# Antibody changes against a Deinococcus FluMu domain protein

The target is a Mu-like prophage FluMu N-terminal domain-containing protein from Deinococcus: MSDVKFIRAGRFVSPTGEDLGPATAKAEASAQEDAPTLRTGDLPGNFVGIAKLREGDVTTYEALRAKDKAALVDLGLTAEQADSALAKANDPVN

The starting antibody Fv has these heavy and light chains: VH: EVQLVESGGGLIQPGGSLRLSCAASGLTISDYRMHWVRQAPGKGLEWVSVLGSSDSANYADSVKGRFTISRNNSKNTLYLQMNSLRAEDTAIYYCARSTQRKFDSWGQGTLVTVSS VL: DIQMTQSPSSVSASVGDRVTITCRASQGISKYLAWYQQKPGKAPQLLIYAADNLESGVPPRFSGSGSGTDFTLTITSLQPEDFASYYCQQGDSSGLFTFGGGTKVEIK

Co-folded model of the target and the binder:
Amino acid sequence: MSDVKFIRAGRFVSPTGEDLGPATAKAEASAQEDAPTLRTGDLPGNFVGIAKLREGDVTTYEALRAKDKAALVDLGLTAEQADSALAKANDPVN
Amino acid sequence: EVQLVESGGGLIQPGGSLRLSCAASGLTISDYRMHWVRQAPGKGLEWVSVLGSSDSANYADSVKGRFTISRNNSKNTLYLQMNSLRAEDTAIYYCARSTQRKFDSWGQGTLVTVSS
Amino acid sequence: DIQMTQSPSSVSASVGDRVTITCRASQGISKYLAWYQQKPGKAPQLLIYAADNLESGVPPRFSGSGSGTDFTLTITSLQPEDFASYYCQQGDSSGLFTFGGGTKVEIK
């Protein structure tokens, strides 16, 4: 989850529009808990499907996490490669 | 073998509603971008809508707010809910799958006629 | 939005002729252009993807070329079964696809 929040109609929302709960003092305190750490930055040159990902301007872990499986298959990954890529992008570093 | 079979077309008056279905076999529709593409009589192909595996949807401007794409994964079926239909929505509606930024599977189409 | 301008809108040609159809994209689309054939009363069929790759089973008289904004479909020796409409299509990484206006090829 991004640590950036917005307020709409008295509720916190993520940059992607997820409802994060009421914008109250207690909800704010709960939203300050640490999220799992995920990899950031450039995908390594040996990453699964890297040639097709680069052709589709998916060059970072953040960009990859923004794609769903169908989008990755549409870029040229097999269904198996898409599952592997998303699993790796969402694997916590700890 | 991939097969896509559309149904639900018919004759409807302006302002009416229809729901199109696309039953799929030989693929799991939740793994692919699934699309609706339409073709008015004597005219060219027009992209209508796409649904991704995370239920993210996009629409052509001409149908935004009136059409809703959806799917039922357990029935392996794609839907297009069409509301507030207009004469210009008259077309054959095709279900299609994309891979590698191309449509590699098409249904046979179902005709929607919007006429008084 | 990427617009595809396809020309000509129709062509009349004889069996054995070379036919050339062009598509121009309003902005660069790299090689991500596909060509489709559609016969009356039928769904479109993929001919060429990624500008120049023939789909399996497509006769070798069909060829595609181009990159960036300008693309060409060529039929090197027109056959009676090639009477059809032809469409180009761009596919971007977001899944927003657009078609050219189509070219009707009439055999004379």

The target site comprises helical residues K52, E55, G56, K69, A70, A71, V73, D74, L75 and A79, plus loop residues D68 and G76. Numbering runs sequentially along each chain, without an antibody numbering scheme.

All structures and binding effects here are computed, not measured. Each design alters the incumbent, the best design so far, which is initially the starting antibody.

## Heavy-chain Y to F at position 32 and S to G at position 98

Y32, in CDR-H1, rests against target V73, while S98, in CDR-H3, hydrogen-bonds to target D74. Is this design a stronger binder than the incumbent, or a weaker one?

Result: A weaker one, by prediction, with no reliable pose. Both changes remove a hydroxyl, and their effects cannot be separated.

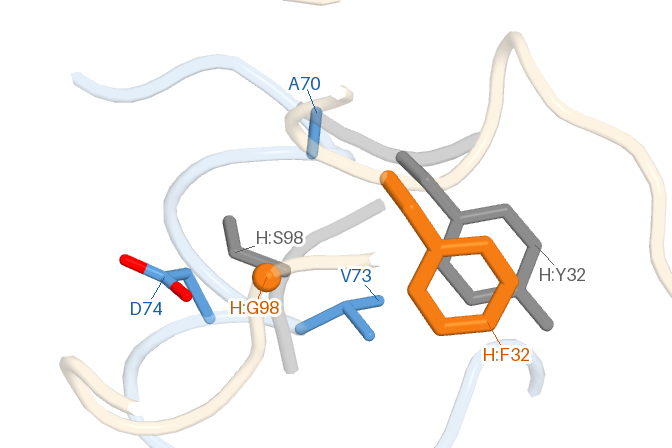
Heavy-chain Y to F at position 32 and S to G at position 98, with old side chains gray, new ones orange and target A70, V73 and D74 blue. These views use one predicted model apiece and draw its polar contacts as dashes; the text counts only contacts that most of the models share.

## Heavy-chain G to Y at position 52 and light-chain S to N at position 93

Heavy-chain G52, in CDR-H2, grazes target D68 and A70. Light-chain S93, in CDR-L3, brushes target G56, K67 and L75. How does predicted affinity respond?

Result: Predicted affinity falls, and the pose is uncertain. Tyrosine may crowd the space glycine leaves, though either change could be responsible.

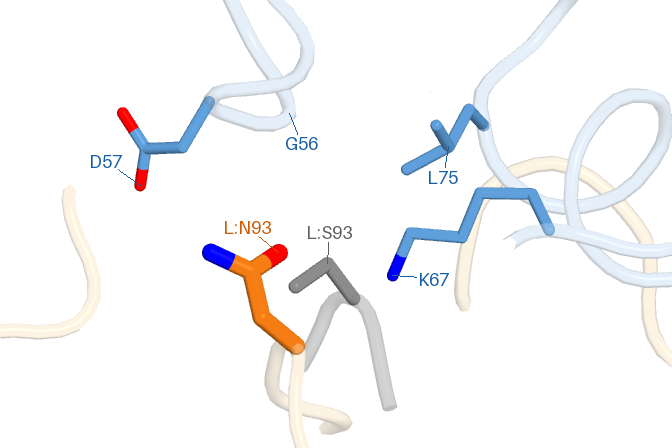
Light-chain S to N at position 93, overlaid on the incumbent's pose near target G56, D57, K67 and L75.

## Heavy-chain S to F at position 98

The serine hydroxyl bonds to target D74. What does this change do to recognition?

Result: Predicted recognition suffers, and no dependable pose emerges. Phenylalanine cannot replace that bond, and its ring probably fits poorly beside the carboxylate.

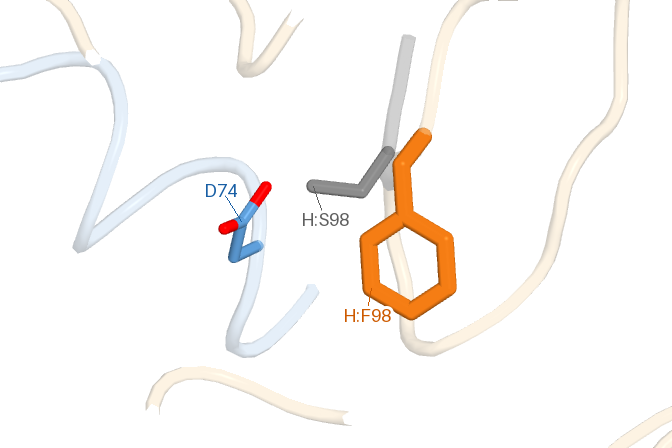
Heavy-chain S to F at position 98, beside target D74.

## Heavy-chain R to K at position 33 and light-chain K to S at position 31

Heavy-chain R33, in CDR-H1, lies against target A70, A71 and D74, forming a salt bridge with D74. Light-chain K31, in CDR-L1, just reaches target E55. Do these changes give the target a stronger partner?

Result: No, the prediction is a weaker one, with its placement unresolved. Lysine keeps arginine's charge but lacks its broad, flat tip, and the light chain loses a positive charge near E55. Either could matter.

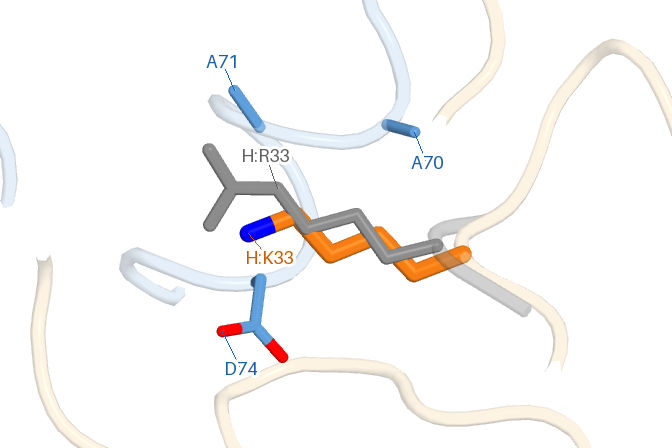
Heavy-chain R to K at position 33, near target A70, A71 and D74.

## Heavy-chain T to G at position 99

T99, in CDR-H3, hydrogen-bonds to target D74 through its backbone. Should this change be avoided?

Result: Yes, predicted binding drops, and the pose is unreliable. Glycine keeps the backbone atoms, but its flexibility may leave them less well positioned.

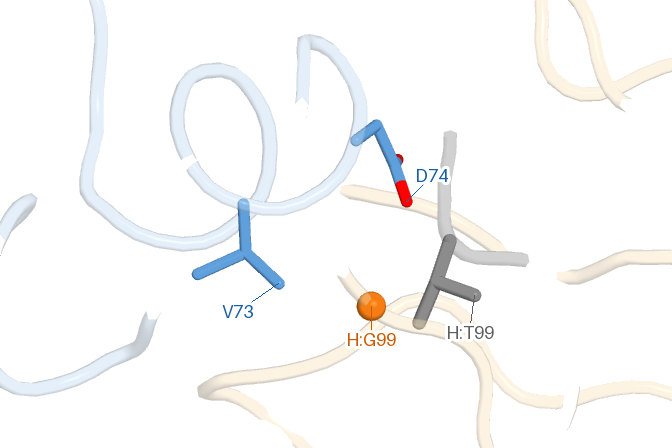
Heavy-chain T to G at position 99, near target V73 and D74.

## Heavy-chain R to K at position 33 and S to A at position 54

R33 pairs with target D74, while S54, in CDR-H2, touches target D68 and bonds to it through backbone and side chain. Does this design retain, exceed or fall short of the incumbent's binding?

Result: It falls short in the prediction, without a settled pose. Alanine removes a hydrogen-bond donor. Both designs with K33 lose ground, casting suspicion on lysine without isolating it.

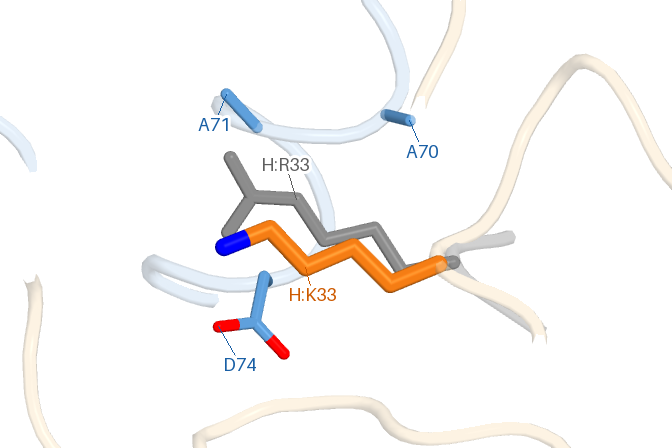
Heavy-chain R to K at position 33, with target A70, A71 and D74.

## Heavy-chain G to S at position 52

G52 makes only glancing contact with target D68 and A70. Which describes this design better, stronger or weaker?

Result: A stronger predicted binder, and the new incumbent. S52 hydrogen-bonds to D68, joining heavy-chain S53 and S54 around that aspartate. Serine apparently supplies a donor while taking little room.

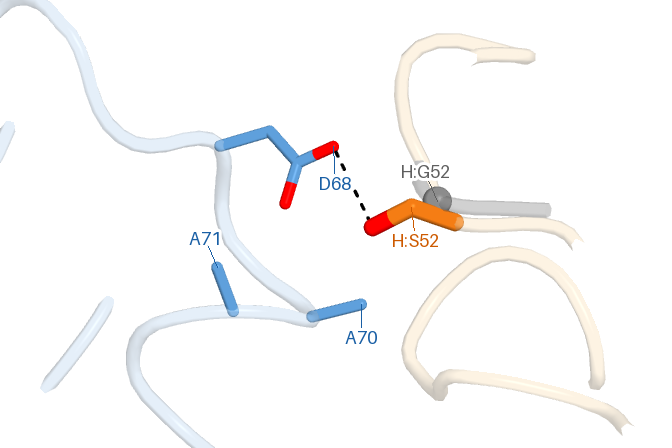
Heavy-chain G to S at position 52, near target D68, A70 and A71.

## Heavy-chain S to P at position 52

S52 now donates a hydrogen bond to target D68. What happens to predicted affinity?

Result: Predicted affinity falls sharply, and no trustworthy pose remains. Proline has no donor, and its ring may distort the loop facing D68.

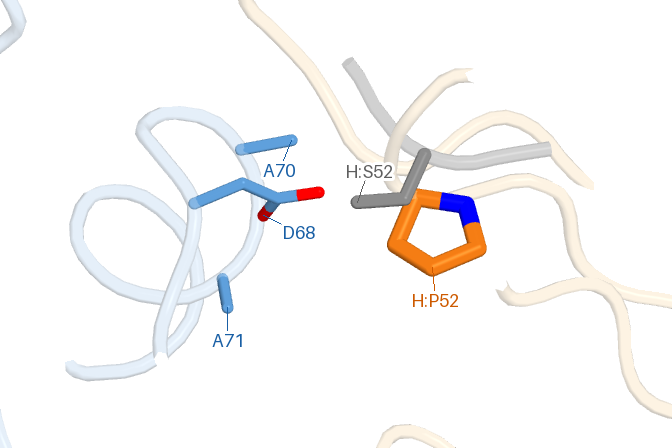
Heavy-chain S to P at position 52, near target D68, A70 and A71.

## Heavy-chain S to A at position 98

This change removes the hydroxyl that bonds to target D74. How well does the design recognise the target?

Result: Predicted recognition suffers badly, and the pose is uncertain. Alanine is nearly serine's size, so smallness alone seems insufficient here.

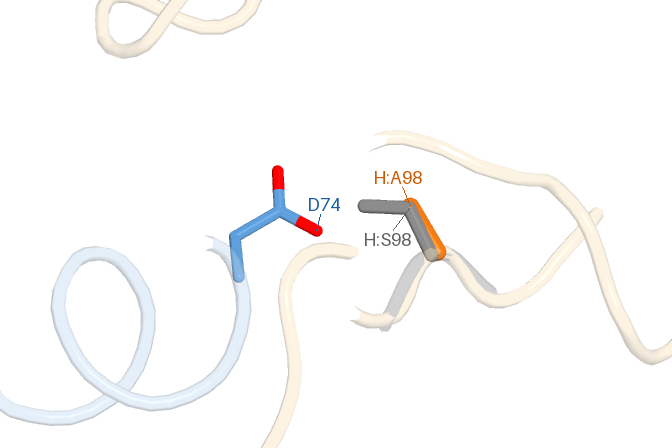
Heavy-chain S to A at position 98, overlaid on the incumbent's pose beside target D74.

## Heavy-chain S to N at position 54 and Q to Y at position 100

S54 bonds to target D68 through backbone and side chain. Q100, in CDR-H3, makes a backbone-to-backbone hydrogen bond with target D74. Does the target gain a stronger partner?

Result: Yes, a far stronger one by prediction, and it becomes the incumbent, carrying S52 forward. Y100 nestles against target K52, E55, L75 and G76 and hydrogen-bonds to E55, while its backbone now pairs with V73. Light-chain Y32, already bonded to E55, also presses against it. N54 keeps the backbone bond and close contact with D68 but lacks the side-chain bond.

Tyrosine plausibly suits this mixed patch, offering a ring to nonpolar surfaces and a hydroxyl to the glutamate. Still, the gain belongs to the pair of changes.

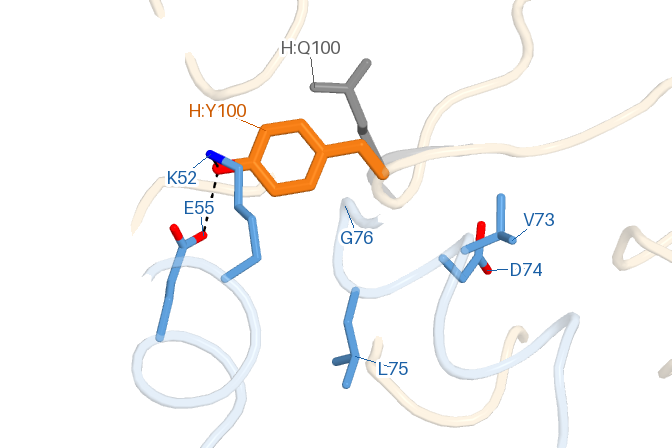
Heavy-chain Q to Y at position 100, among target K52, E55, V73, D74, L75 and G76.

## Heavy-chain N to S at position 54 and T to G at position 99

N54 sits against target D68. T99 now touches target V73 as well as bonding to D74. Are these changes best avoided?

Result: Yes, predicted binding drops steeply, with no reliable placement. Glycine gives up the side chain near V73 and may loosen the loop, but the change at position 54 could also contribute.

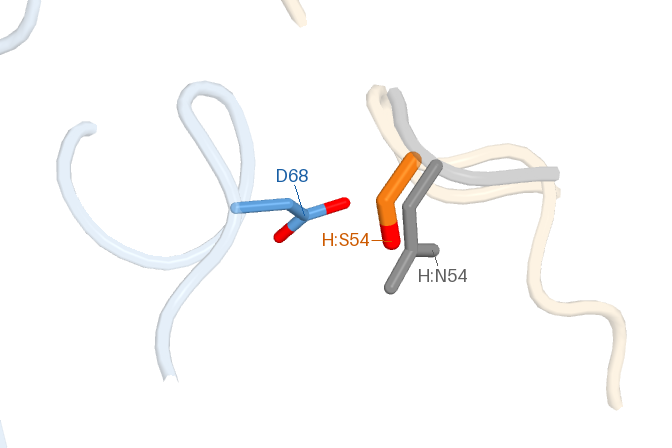
Heavy-chain N to S at position 54, overlaid on the incumbent's pose beside target D68.

## Heavy-chain N to Y at position 54 and Y to N at position 100

N54 contacts target D68, and Y100 covers the target patch of K52, E55, L75 and G76. Is the incumbent's binding retained, exceeded or missed?

Result: The design is predicted to fall far short, and its pose is unresolved. Asparagine probably cannot cover that patch, and tyrosine may be too bulky beside D68. Neither effect is isolated.

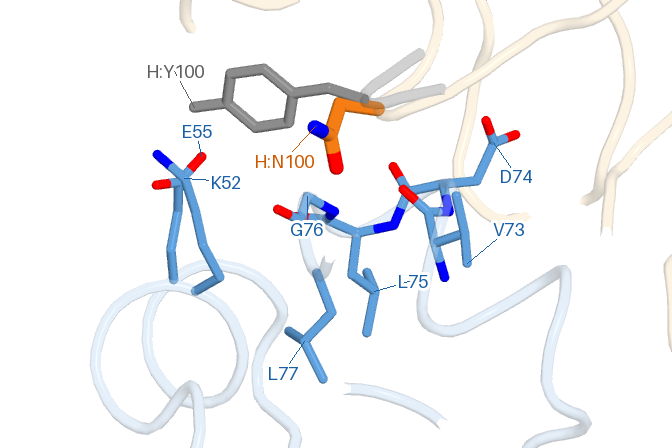
Heavy-chain Y to N at position 100, overlaid on the incumbent's pose near target K52, E55 and V73 through L77.

## Heavy-chain N to L at position 54 and S to N at position 98

N54 bonds to target D68 through its backbone, and S98 to target D74 through its hydroxyl. Is this a stronger binder or a weaker one?

Result: A much weaker one, as modelled, with no dependable pose. Leucine brings a nonpolar group to a charged neighbor, and asparagine adds bulk near D74. Either might be costly.

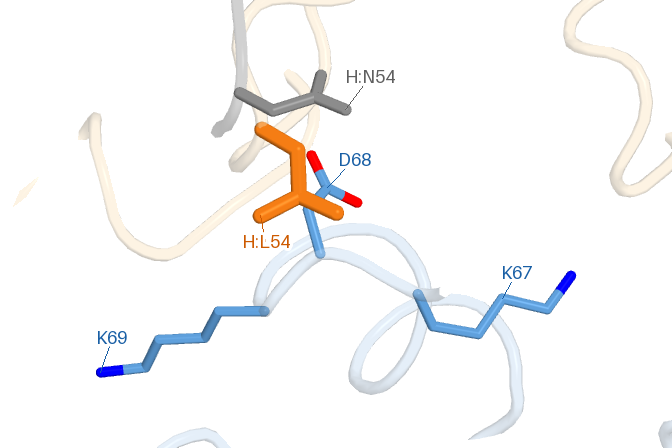
Heavy-chain N to L at position 54, overlaid on the incumbent's pose near target K67, D68 and K69.

## Heavy-chain R to I at position 33

R33 lies along target A70 and A71 and forms a salt bridge with D74. Which way does predicted affinity move?

Result: Predicted affinity falls steeply, and the pose is uncertain. Isoleucine might suit the alanines, but it cannot balance the aspartate's charge.

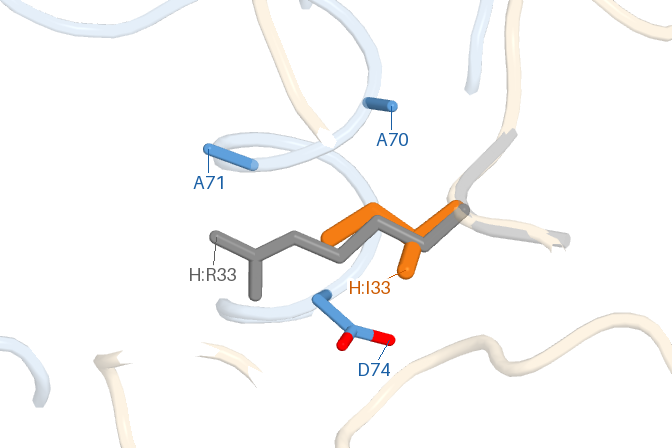
Heavy-chain R to I at position 33, overlaid on the incumbent's pose near target A70, A71 and D74.

## Heavy-chain D to F at position 31

D31, in CDR-H1, rests against target K69 in a salt bridge. How is recognition affected?

Result: Predicted recognition suffers greatly. F31 finds no lasting contact with the target, and heavy-chain T99 loses its backbone bond to D74. The charge pair may therefore help position the wider interface.

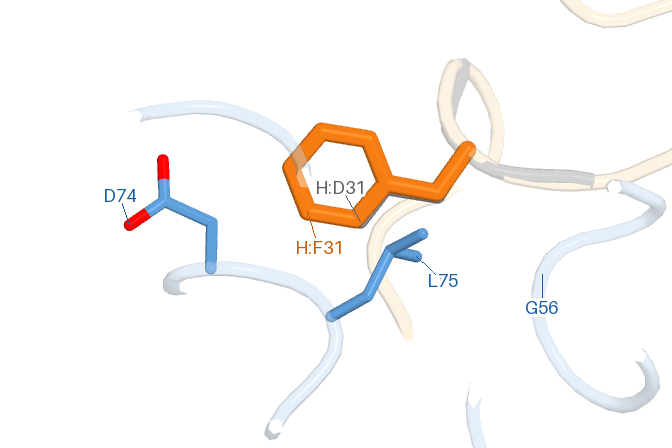
Heavy-chain D to F at position 31, with the incumbent overlaid on the new pose and target G56, D74 and L75 drawn.

## Heavy-chain N to S at position 54

N54 touches target D68 and bonds to it through the backbone. Does serine make a stronger partner?

Result: No, a far weaker one by prediction, lacking a reliable pose. N54 thus matters when Y100 is present, and the earlier gain cannot be assigned to tyrosine alone. The contacts do not explain this, since serine bonds well to D68 in earlier designs.

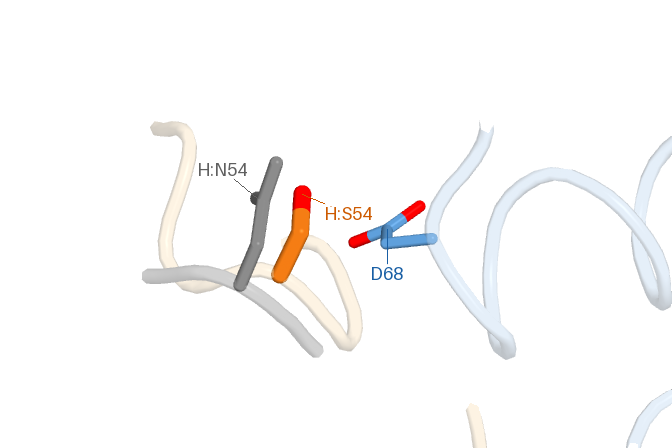
Heavy-chain N to S at position 54, overlaid on the incumbent's pose next to target D68.

## Heavy-chain S to N at position 98

S98 donates a hydrogen bond to target D74. Should asparagine be avoided here?

Result: Yes, predicted binding drops sharply. N98 still bonds to D74, but heavy-chain T99 loses its backbone bond to that residue, and heavy-chain S53 loses its bond to the backbone of target K69. The larger donor seems to disturb the surrounding fit.

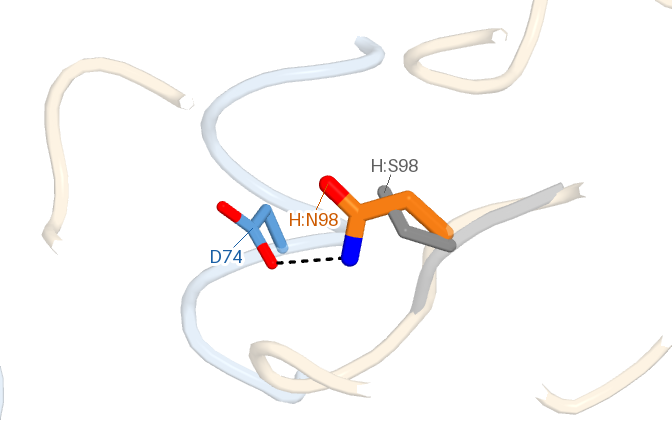
Heavy-chain S to N at position 98, beside target D74.

## Heavy-chain S to T at position 52 and R to K at position 101

S52 bonds to target D68, while R101, in CDR-H3, pairs backbone to backbone with target D74. Does this design match, exceed or fall short of the incumbent?

Result: Its predicted binding falls far short, and the pose is unresolved. Threonine's extra methyl may crowd D68, or lysine may support the loop differently. The known contacts cannot distinguish these possibilities.

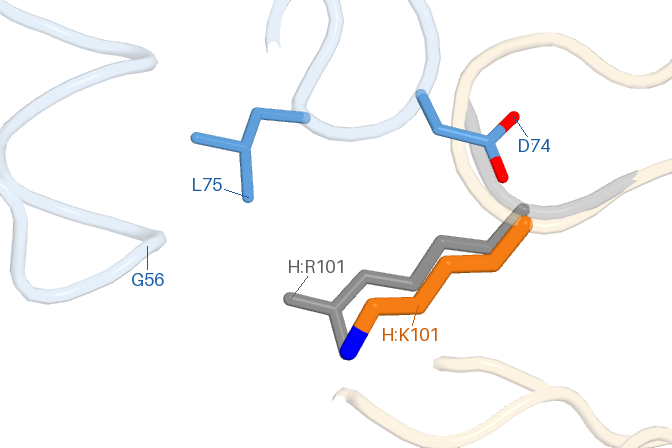
Heavy-chain R to K at position 101, overlaid on the incumbent's pose near target G56, D74 and L75.

## The resulting design

The best design overall is: VH: EVQLVESGGGLIQPGGSLRLSCAASGLTISDYRMHWVRQAPGKGLEWVSVLSSNDSANYADSVKGRFTISRNNSKNTLYLQMNSLRAEDTAIYYCARSTYRKFDSWGQGTLVTVSS VL: DIQMTQSPSSVSASVGDRVTITCRASQGISKYLAWYQQKPGKAPQLLIYAADNLESGVPPRFSGSGSGTDFTLTITSLQPEDFASYYCQQGDSSGLFTFGGGTKVEIK

It carries heavy-chain G to S at position 52, S to N at position 54 and Q to Y at position 100. It is predicted to bind far better than the starting antibody, with a confidently modelled interface.

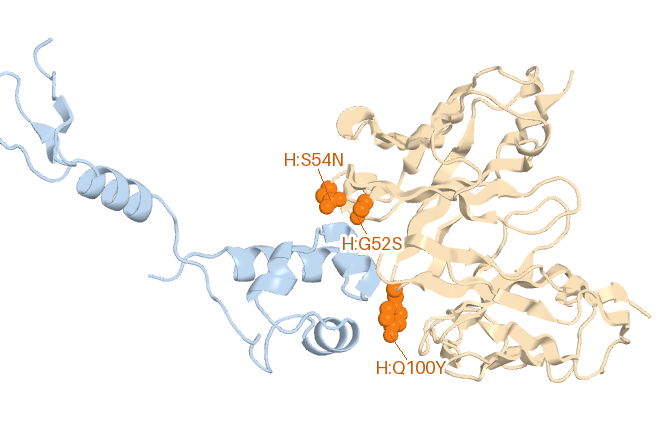
The whole final complex, with the target pale blue, the binder pale orange and the changed side chains as orange spheres.

## What this target wants from a binder

The predictions favor a close polar fit around two target aspartates. D74 takes a positive charge from heavy-chain R33, a small hydroxyl from S98, and backbone bonds from T99 and R101. D68 takes hydrogen bonds from heavy-chain S52, S53 and N54.

Around these, they favor acidic heavy-chain D31 opposite target K69, and heavy-chain Y32 and T99 against target V73. Heavy-chain Y100, accompanied by N54, supplies a polar aromatic side chain for target K52, E55, L75 and G76. Light-chain K31 and Y32 add a salt bridge and a hydrogen bond, respectively, to target E55.

On the heavy chain, the predictions argue against nonpolar replacements at positions 31 and 33, proline at 52, glycine at 99, serine at 54 alongside Y100, and either removing the hydroxyl or adding bulk at 98. Even a change that preserves its own hydrogen bond can cost others nearby.